A histidine, the only one in the protein, stood at the end of a helix on the edge of the binding site, offering both a flat ring to pack against and nitrogens for hydrogen bonding. The target was a gntR-type helix-turn-helix (HTH) domain-containing protein from Oscillospiraceae, and its partner was an 88-residue minibinder. Every structure and every verdict on binding here came from computation, and none from measurement.

Target sequence: MFSVDFMARQPLYEQIYLSAVNLISHGVLAPNEKLPPIRSVASELGINPNTVTKAYQMLEKDGYIYSTVGRGSFVSPNVDKFEERKKNALREVEKSIGTAIECGAGRKEITEILDKALMNGGLL

Starting binder: MSFFSSSRGFNQLLLLLILFLIFLKSGRVRVRRRNFRRFKRDVRRAFRRERRRGGPSPEAIREFQRLMRRIERRFRRYLRRRRRRRRR

Predicted structure:
């Protein structure tokens, strides 16, 4: 069993997604570089191509890659966009925390949500 | 891929290295040496963190080290091919 987590299971496509985001964020996958074909990745990992397809679809939905008909998938050209996305996401988190406080949420409740989020999403 | 630690963090780290190796083998991505050094540093930091948590078995540690060596060799091959193409 290559990846088993009995209590906090994370689908394989999410694991692939997070790994690709880490590679892009570190700049080891440069803007406009072509990603390997889905079938090649699936073959190398020994997994169903549909799993890789779903990961690539998530990357595109979140703006990390773009796809061109007949040419494949490419790393998004907007390096500053990744920083801006993080900044905007953090702004939304701050806004939501403010709303929660207005509704009576305390430090403990908010910290528990943060801890859950980190347990589900963190890698590097 | 016959062996992964039961730790979710360590398994994810191995997958990250495997995926990077796949991308390097494709020959379709460009990787700057500076970014590769930073990536290696951050990966090693994450690995030390997982070891302090007591997660990886000796076999998992050997697999991590083997993957890191393979990535280093592939990156050097990538640099040689890139240099050869620039001279043409």
């Amino acid at each position: 069993m290559f990846s088993v987590d009995f209590m906090a299971r994370q689908p394989l496509y999410e694991q692939i997604y997070l790994s690709a985001v880490n590679l892009i964020s570190h700049g080891v996958l440069a803007p406009n570089e072509k990603l390997p074909p889905i079938r090649s990745v699936a073959s190398e990992l020994g997994i169903n191509p549909n799993t890789v397809t779903k990961a690539y679809q998530m990357l595109e939905k979140d703006g990390y890659i773009y796809s061109t008909v007949g040419r494949g998938s490419f790393v998004s050209p907007n390096v500053d966009k990744f920083e801006e996305r993080k900044k905007n996401a953090l702004r939304e988190v701050e806004k939501s925390i403010g709303t929660a406080i207005e509704c009576g949420a305390g430090r403990k409740e908010i910290t528990e949500i943060l801890d859950k989020a980190l347990m589900n999403g963190g890698l590097l | 891929m016959s062996f992964f630690s039961s730790s979710r963090g360590f398994n994810q780290l191995l997958l990250l290295l495997i995926l990077f190796l796949i991308f390097l083998k494709s020959g379709r991505v460009r990787v700057r040496r500076r970014n590769f050094r930073r990536f290696k540093r951050d990966v090693r930091r994450a690995f030390r963190r997982e070891r302090r948590r007591g997660g990886p078995s000796p076999e998992a540690i050997r697999e991590f080290q083997r993957l890191m060596r393979r990535i280093e060799r592939r990156f050097r091959r990538y640099l040689r091919r890139r240099r050869r193409r620039r001279r043409r």

In the starting model, the binder's first helix laid Leu15, Leu16, Leu19, Phe20, Ile22 and Phe23 across a largely nonpolar target surface that included Ile16, Leu23, Leu29, Pro36 and Leu45. Binder Gln12 and Lys25 made polar contacts at either end of this stretch. A loop passed target Val28 and Glu33, and the second helix brought Phe39 and Asp42 to the histidine, His26. In each round, a script made several substitutions in the best binder so far, called the baseline.

Round 1 introduced Gln12Asn, Leu19Phe, Lys25Asp and Val31Leu, and the predicted interface became weaker. The shorter Asn12 gave up hydrogen bonds to target Ser19 and the Gln15 backbone for one to Gln10. Asp25 lost the salt bridge to target Glu44, whose charge it now shared, while Phe19 moved off Ala20 and Leu23 toward Ile16, Val41 and Leu45. The lost polar pairings were plausible causes, and the baseline stayed.

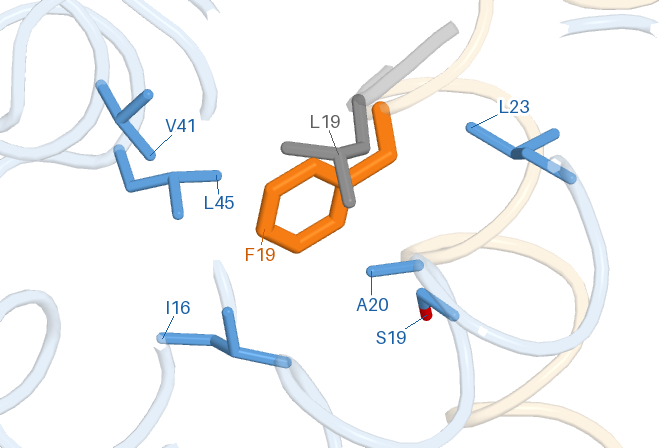
Leu19Phe near target Ile16, Ser19, Val41 and Leu45, with the old side chain gray, the new one orange and target residues blue. These views use one predicted model apiece and draw its polar contacts as dashes; the text goes by what most predictions agree on, which may be fewer bonds.

In round 2, the variant with Leu15Glu, Leu16Ile, Phe23His and Arg28Asp seemed, in the model, to bind far less strongly than the baseline. It could not be placed reliably, so its contacts were unknown. Binder Leu15 had rested on target Gln15 and Ile16, and Phe23 on Leu23, Leu29 and Pro36. Burying a carboxylate and a polar ring there may have been costly.

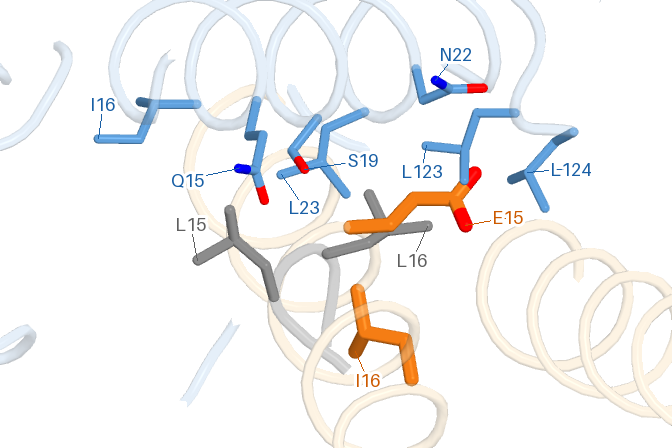
Leu15Glu and Leu16Ile, laid onto the earlier pose, near target Gln15, Ile16, Ser19 and Leu23.

The round 3 variant, with Gln12Ile, Leu19Met, Asp42Asn and Arg49Trp, was expected to bind much less tightly. Again no dependable arrangement emerged. Isoleucine could not supply the side-chain hydrogen bonding of binder Gln12, and asparagine removed the charge from the partner of target His26, but neither effect was isolated.

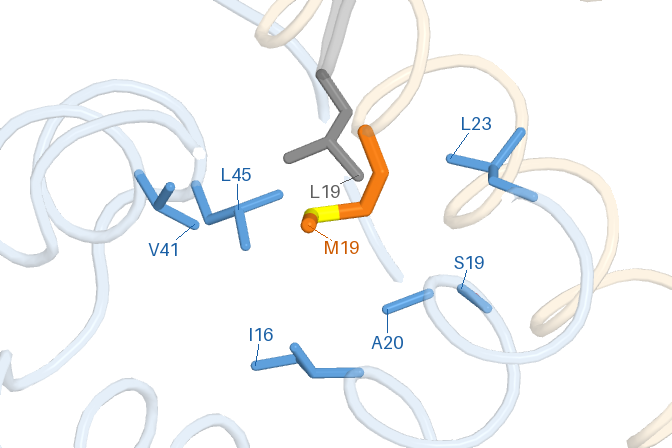
Leu19Met among target Ile16, Ala20, Leu23, Val41 and Leu45.

Predicted binding after Phe4Leu, Arg30Lys and Tyr78Leu, in round 4, was stronger. Leu4, in the opening loop, lost its contact with target Phe2, Lys30 kept a backbone hydrogen bond to target Glu33, and position 78 in the third helix stayed clear of the interface. The binder shifted, bringing its Leu16 against target Asn22 and its Ser26 off Pro36. These contacts did not readily explain the gain. All three substitutions entered the baseline.

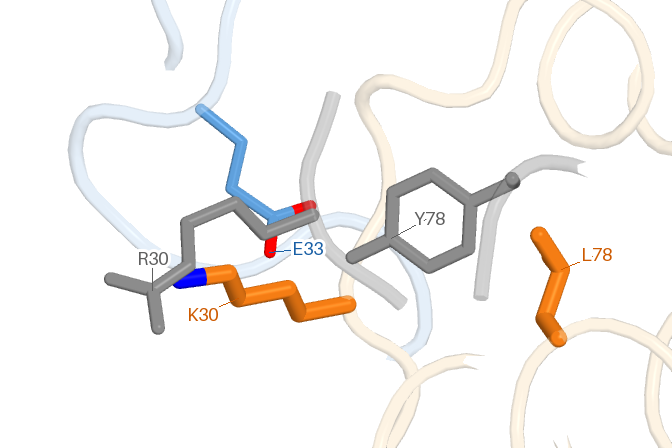
Arg30Lys and Tyr78Leu, shown with target Glu33.

Under Gln12Thr, Phe23Met and Arg38Ser, in round 5, the modelled interface became much weaker. Thr12 only grazed target Gln15 and Ser19, and Ser38, in the second helix, lost the arginine's hydrogen bond to the His26 backbone. Met23 kept target Leu29 and Pro36 but not Leu23. Both small hydroxyl side chains appeared too short to reach the former partners.

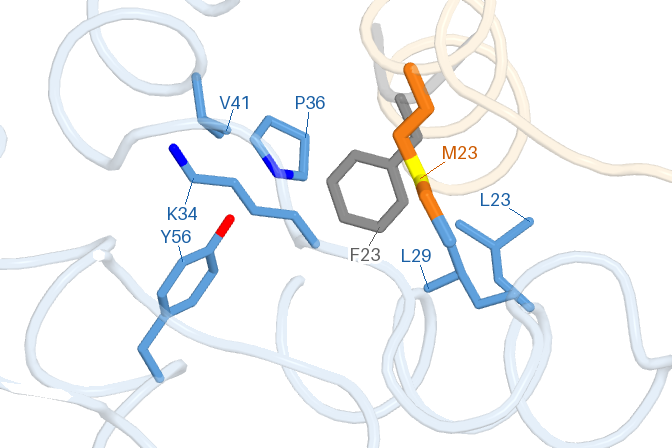
Phe23Met beside target Leu23, Leu29 and Pro36.

Round 6 combined Asn11Tyr, Gln12Thr, Ile18Met and Glu59Met, and the variant was computed to bind far less strongly. Tyr11 lacked the asparagine's contact with target Asp5, Met18 settled on target Leu45, and Met59 made no lasting contact. Thr12 again failed to form the glutamine's hydrogen bonds, strengthening the suspicion that this position needed both reach and polarity.

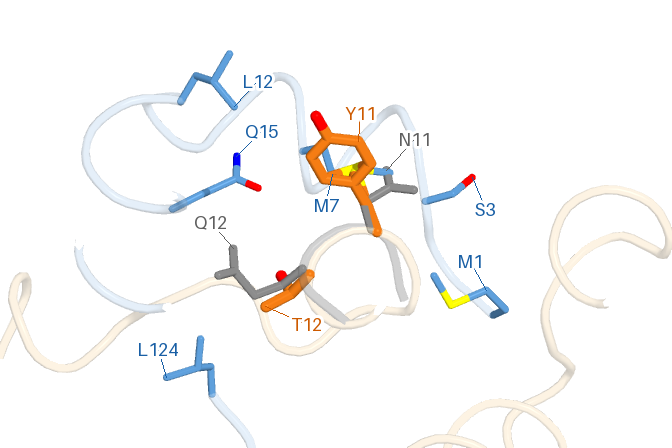
Asn11Tyr and Gln12Thr near target Met7, Leu12 and Gln15, with the old binder laid onto the new pose.

With Leu14Ile, Leu19Phe, Lys30Arg and Val31Ile, the round 7 variant was expected to bind about as well as the baseline, which was retained. Phe19 kept target Ser19, Ala20 and Leu23 and also reached Pro36, Val41 and Tyr56. Against this, Ile14 lost target Val4, and binder Ile22 left Leu45 for Pro36. The site evidently had room for a ring at position 19, suggesting that the loss in round 1 lay at least partly elsewhere.

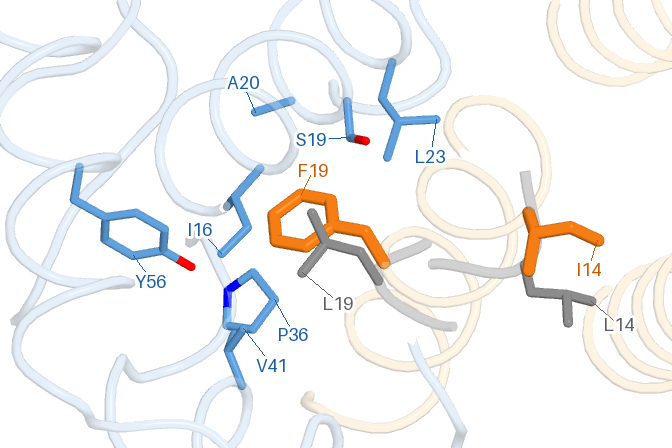
Leu19Phe and Leu14Ile, with target Ser19, Leu23, Pro36, Val41 and Tyr56.

Computed binding after Leu4Asp, Leu16Met, Ile22Ser and Phe39Glu, in round 8, was far weaker, and the model settled on no convincing complex. Binder Ile22 had lain against target Glu44 and Leu45, and Phe39 had covered Leu23, His26 and Val28. Polar replacements probably removed nonpolar packing from both helices at once.

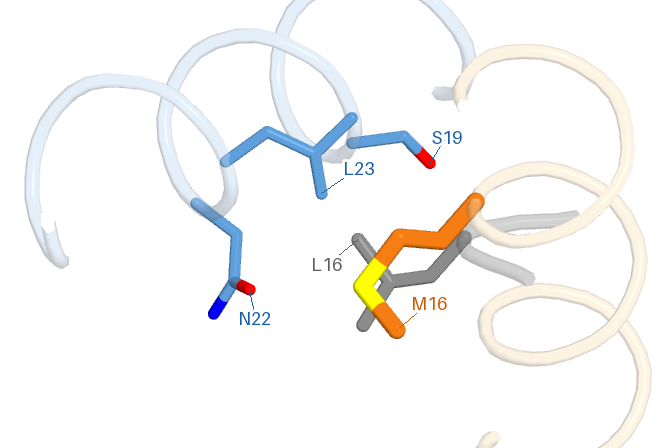
Leu16Met beside target Ser19, Asn22 and Leu23.

Round 9 brought Gln12Arg, Leu16Ile, Ile22Phe and Phe23Tyr, and the predicted interface weakened sharply. Arg12 bonded to target Gln10 instead of Gln15 and Ser19. Phe22 spread over target Pro36, Ser40, Val41 and Glu44, and Tyr23 formed a hydrogen bond to Glu33. Yet binder Leu19, itself unchanged, lost target Ser19, Ala20 and Leu23. The bulkier pair may have levered the middle of the helix off the surface.

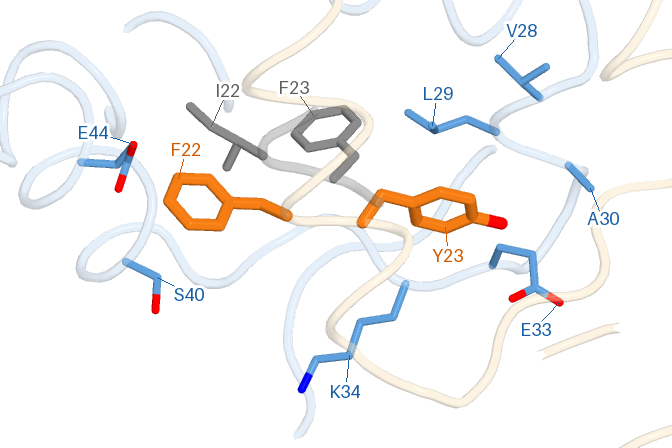
Phe23Tyr and Ile22Phe near target Leu29, Glu33, Ser40 and Glu44.

In round 10, the model suggested that Leu15Val, Leu16Tyr, Phe23Leu and Glu59Lys left the binder holding on far less strongly. Val15 kept target Gln15 and Ile16 but fell short of Phe6 and Leu45. Tyr16 met the same residues as the leucine had, Leu23 of the binder lost Leu23 of the target, and the pose shifted. These modest changes did not clearly account for so large a drop.

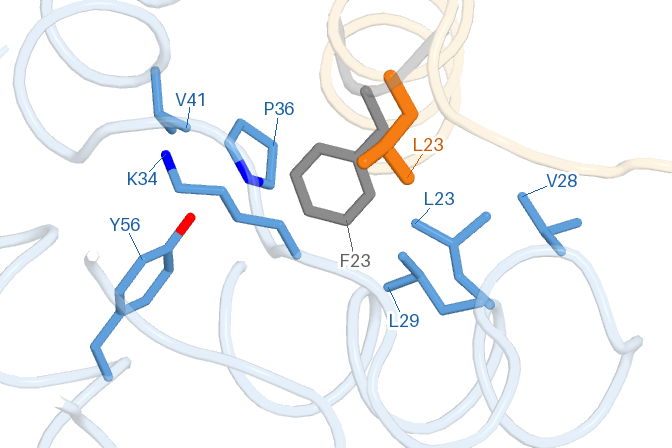
Phe23Leu among target Leu23, Leu29, Pro36 and Val41.

The round 11 variant, carrying Leu4Asp, Asn11Met, Gln12Leu and Ile22Trp, was predicted to bind much less tightly and had no trustworthy placement. Leu12 removed the amide that had bonded to the target, while Trp22 put a large indole where isoleucine had fitted beside target Glu44 and Leu45. Either could have disturbed the first helix.

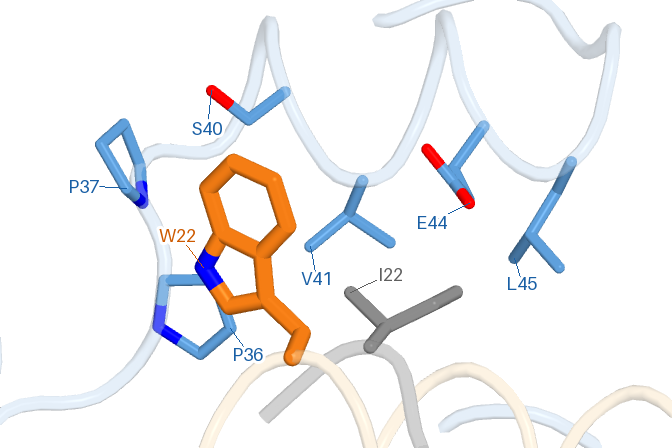
Ile22Trp near target Pro36, Ser40, Glu44 and Leu45.

Modelled binding after Phe23Ala, Lys30Arg, Arg32Pro and Arg77Glu, in round 12, was about the same, and the baseline stood. Ala23 touched only target Pro36, but binder Leu19 gained Val41, Ile18 gained Leu45, and Ile22 exchanged Leu45 for Pro36. The other three substitutions changed little at the interface. The ring at position 23 thus appeared dispensable, perhaps because its neighbours could settle closer without it.

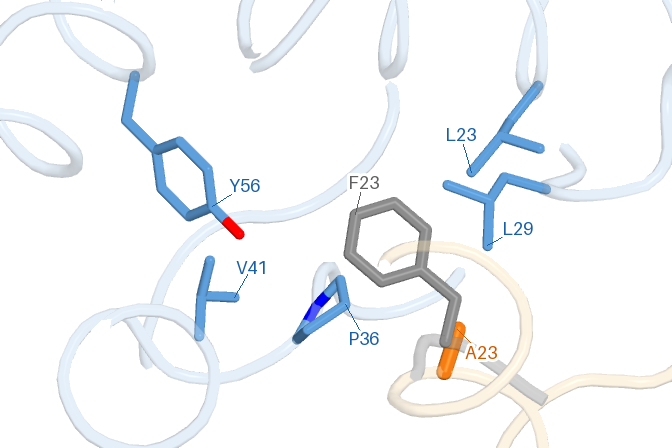
Phe23Ala with target Leu23, Leu29 and Pro36.

Under Phe3His, Leu19Met, Phe23Arg and Phe39Ser, in round 13, the computed interface became far weaker, with the binder's position left uncertain. Arg23 brought a charge to a spot that had faced target leucines and a proline, and Ser39 removed the ring that had covered His26 and Val28. Both were plausible liabilities.

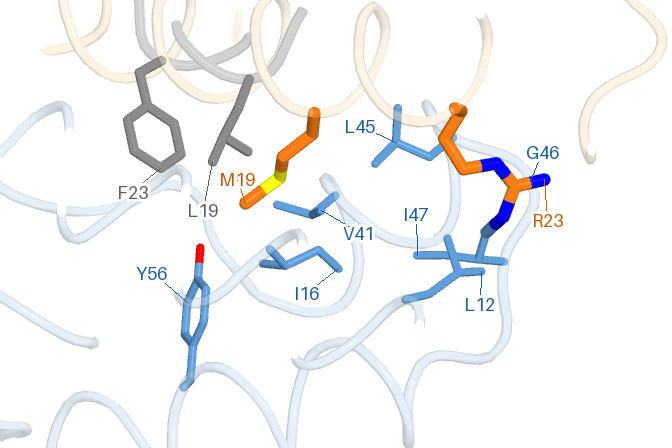
Leu19Met and Phe23Arg, with target Ile16, Val41, Leu45 and Tyr56.

In round 14, the variant with Leu15Thr, Ile18Arg, Phe23Val and Val29Ser seemed, by prediction, to bind more strongly than the baseline. Thr15 traded broad nonpolar packing for a hydrogen bond to target Gln15, which the similarly sized valine of round 10 had not made. Arg18 lay against target Leu45, and the compact Val23 kept Leu29 and Pro36, although Ser29 lost Leu29. As the binder shifted, its Leu16 gained a backbone hydrogen bond to target Ser19, Leu19 reached Val41 and Ile22 reached Pro36, while Lys30 lost its bond to Glu33. A better seated first helix was a reasonable inference, though no single substitution could be credited. All four were carried forward.

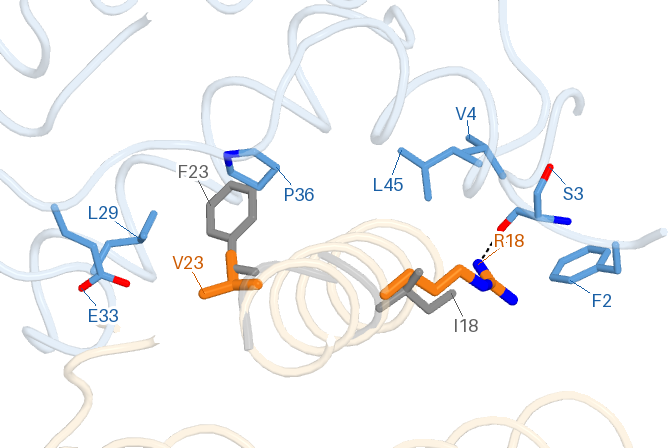
Phe23Val and Ile18Arg near target Leu29, Pro36 and Leu45.

The round 15 variant, with Met1Pro, Arg18Gln, Phe20Leu and Gln65Asp, was expected to bind as well as this baseline, and did not displace it. Gln18 still lay on target Leu45, suggesting that the arginine's charge mattered little. Leu20 kept target Leu23 but lost Val28, and the other two positions remained outside the interface.

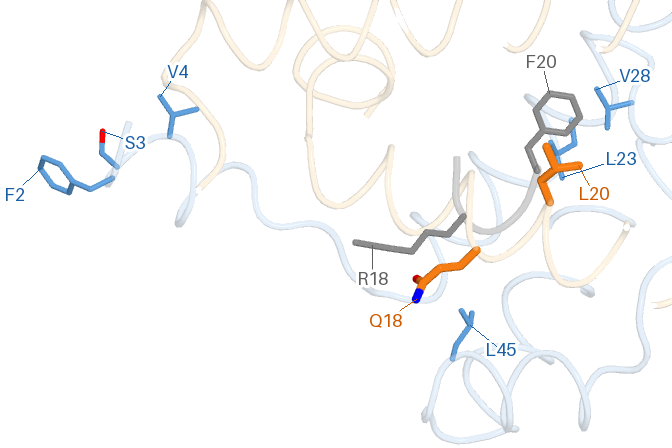
Phe20Leu and Arg18Gln with target Leu23, Val28 and Leu45.

Predicted binding after Arg8Asn, Phe36Tyr, Phe39Glu and Asp42Asn, in round 16, was much weaker. Asn8 gained packing on target Gln10, but Glu39 kept only Val28 of the ring's three partners. Asn42 lost the hydrogen bond to target His26, and binder Arg38 no longer packed there either. The second helix had largely let go of the histidine, the likeliest source of the decline.

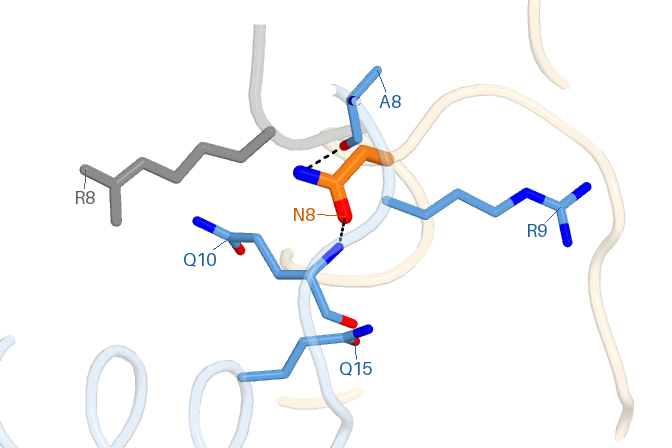
Arg8Asn near target Arg9, Gln10 and Gln15, with the old binder laid onto the new pose.

Under Arg8Lys, Leu16Val, Phe39Tyr and Arg45His, in round 17, the modelled interface became neither stronger nor weaker, so the baseline remained. Val16 reproduced the leucine's contacts. Tyr39 preserved the packing on target Leu23, His26 and Val28 and added a hydrogen bond to Asn22, while binder Arg38 and Asp42 lost their bonds to His26. The new bond may have compensated, or the ring may have mattered more than those polar contacts.

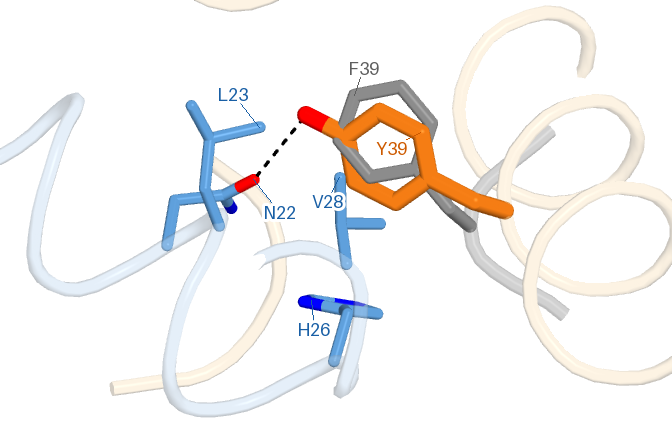
Phe39Tyr beside target Asn22, Leu23, His26 and Val28.

In round 18, the variant with Met1Lys, Ser2Gly, Ile22Leu and Arg38Lys was computed to bind about as strongly, and was not adopted. Leu22 exchanged target Leu45 for Ser40 and Val41 while keeping Pro36 and Glu44. Lys38 still lay on target His26 but without the backbone hydrogen bond, and binder Lys25 lost its salt bridge to Glu44. Added packing along the first helix may have offset these losses.

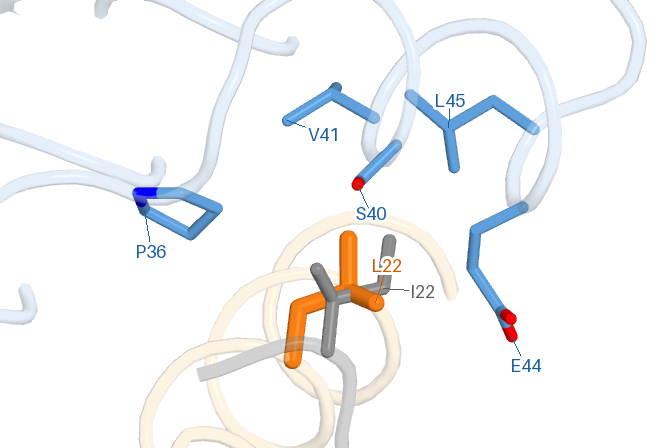
Ile22Leu among target Pro36, Ser40, Val41, Glu44 and Leu45.

The round 19 variant, with Arg18Leu, Leu19Gln, Ile22Ser and Phe39His, was expected to bind far less tightly, and no reliable complex was found. Binder Leu19, Ile22 and Phe39 had together covered target Leu23, Val28, Pro36, Val41 and Leu45. Making all three more polar probably left this surface without a suitable partner.

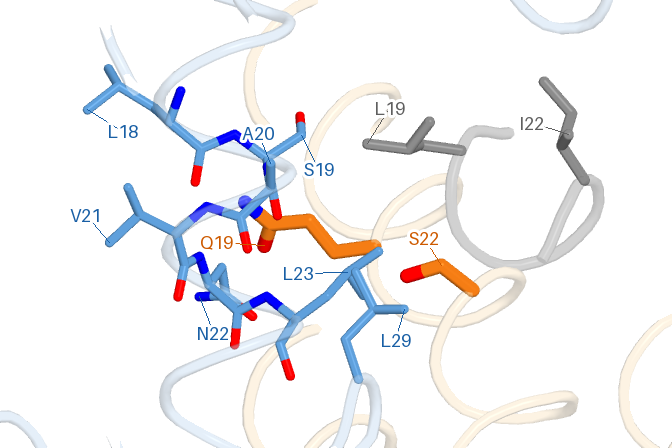
Leu19Gln and Ile22Ser, laid onto the earlier pose, with target Ser19, Ala20, Leu23 and Leu29.

The best design overall was that of round 14, which had a confidently modelled interface and was predicted to bind more strongly than the start. It carried Phe4Leu, Leu15Thr, Ile18Arg, Phe23Val, Val29Ser, Arg30Lys and Tyr78Leu.

Final binder: MSFLSSSRGFNQLLTLLRLFLIVLKSGRSKVRRRNFRRFKRDVRRAFRRERRRGGPSPEAIREFQRLMRRIERRFRRLLRRRRRRRRR

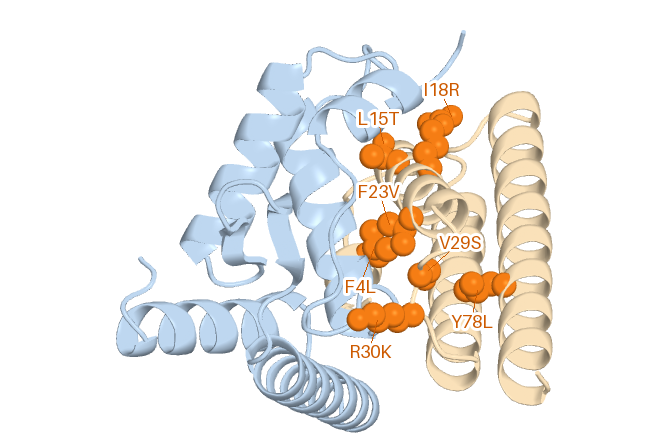
The whole final complex, with the target pale blue, the binder pale orange and side chains that differ from the start as orange spheres.

The predictions favored a nonpolar centre with well-placed polar groups at its edges, although grouped substitutions made every assignment an inference. Binder Gln12 bridged target Gln15 and Ser19, and every variant that replaced it fared worse, whether the new side chain was shorter, longer or nonpolar. Threonine at binder position 15 added a second bond to target Gln15. In the centre, over target Leu23, Pro36, Val41 and Leu45, the binder did well with leucine or valine at 16, leucine at 19, and isoleucine or leucine at 22. Phenylalanine could be tolerated at 19, while a small nonpolar valine or alanine could replace the ring at 23. At target His26, the models favored phenylalanine or tyrosine at binder position 39, supported by Arg38 and Asp42, whose hydrogen bonds were not always required. The choices to avoid were polar or charged side chains at 19, 22 and 23, methionine at 19, aromatic bulk at 22, and anything at 39 that removed the six-membered ring from beside the histidine.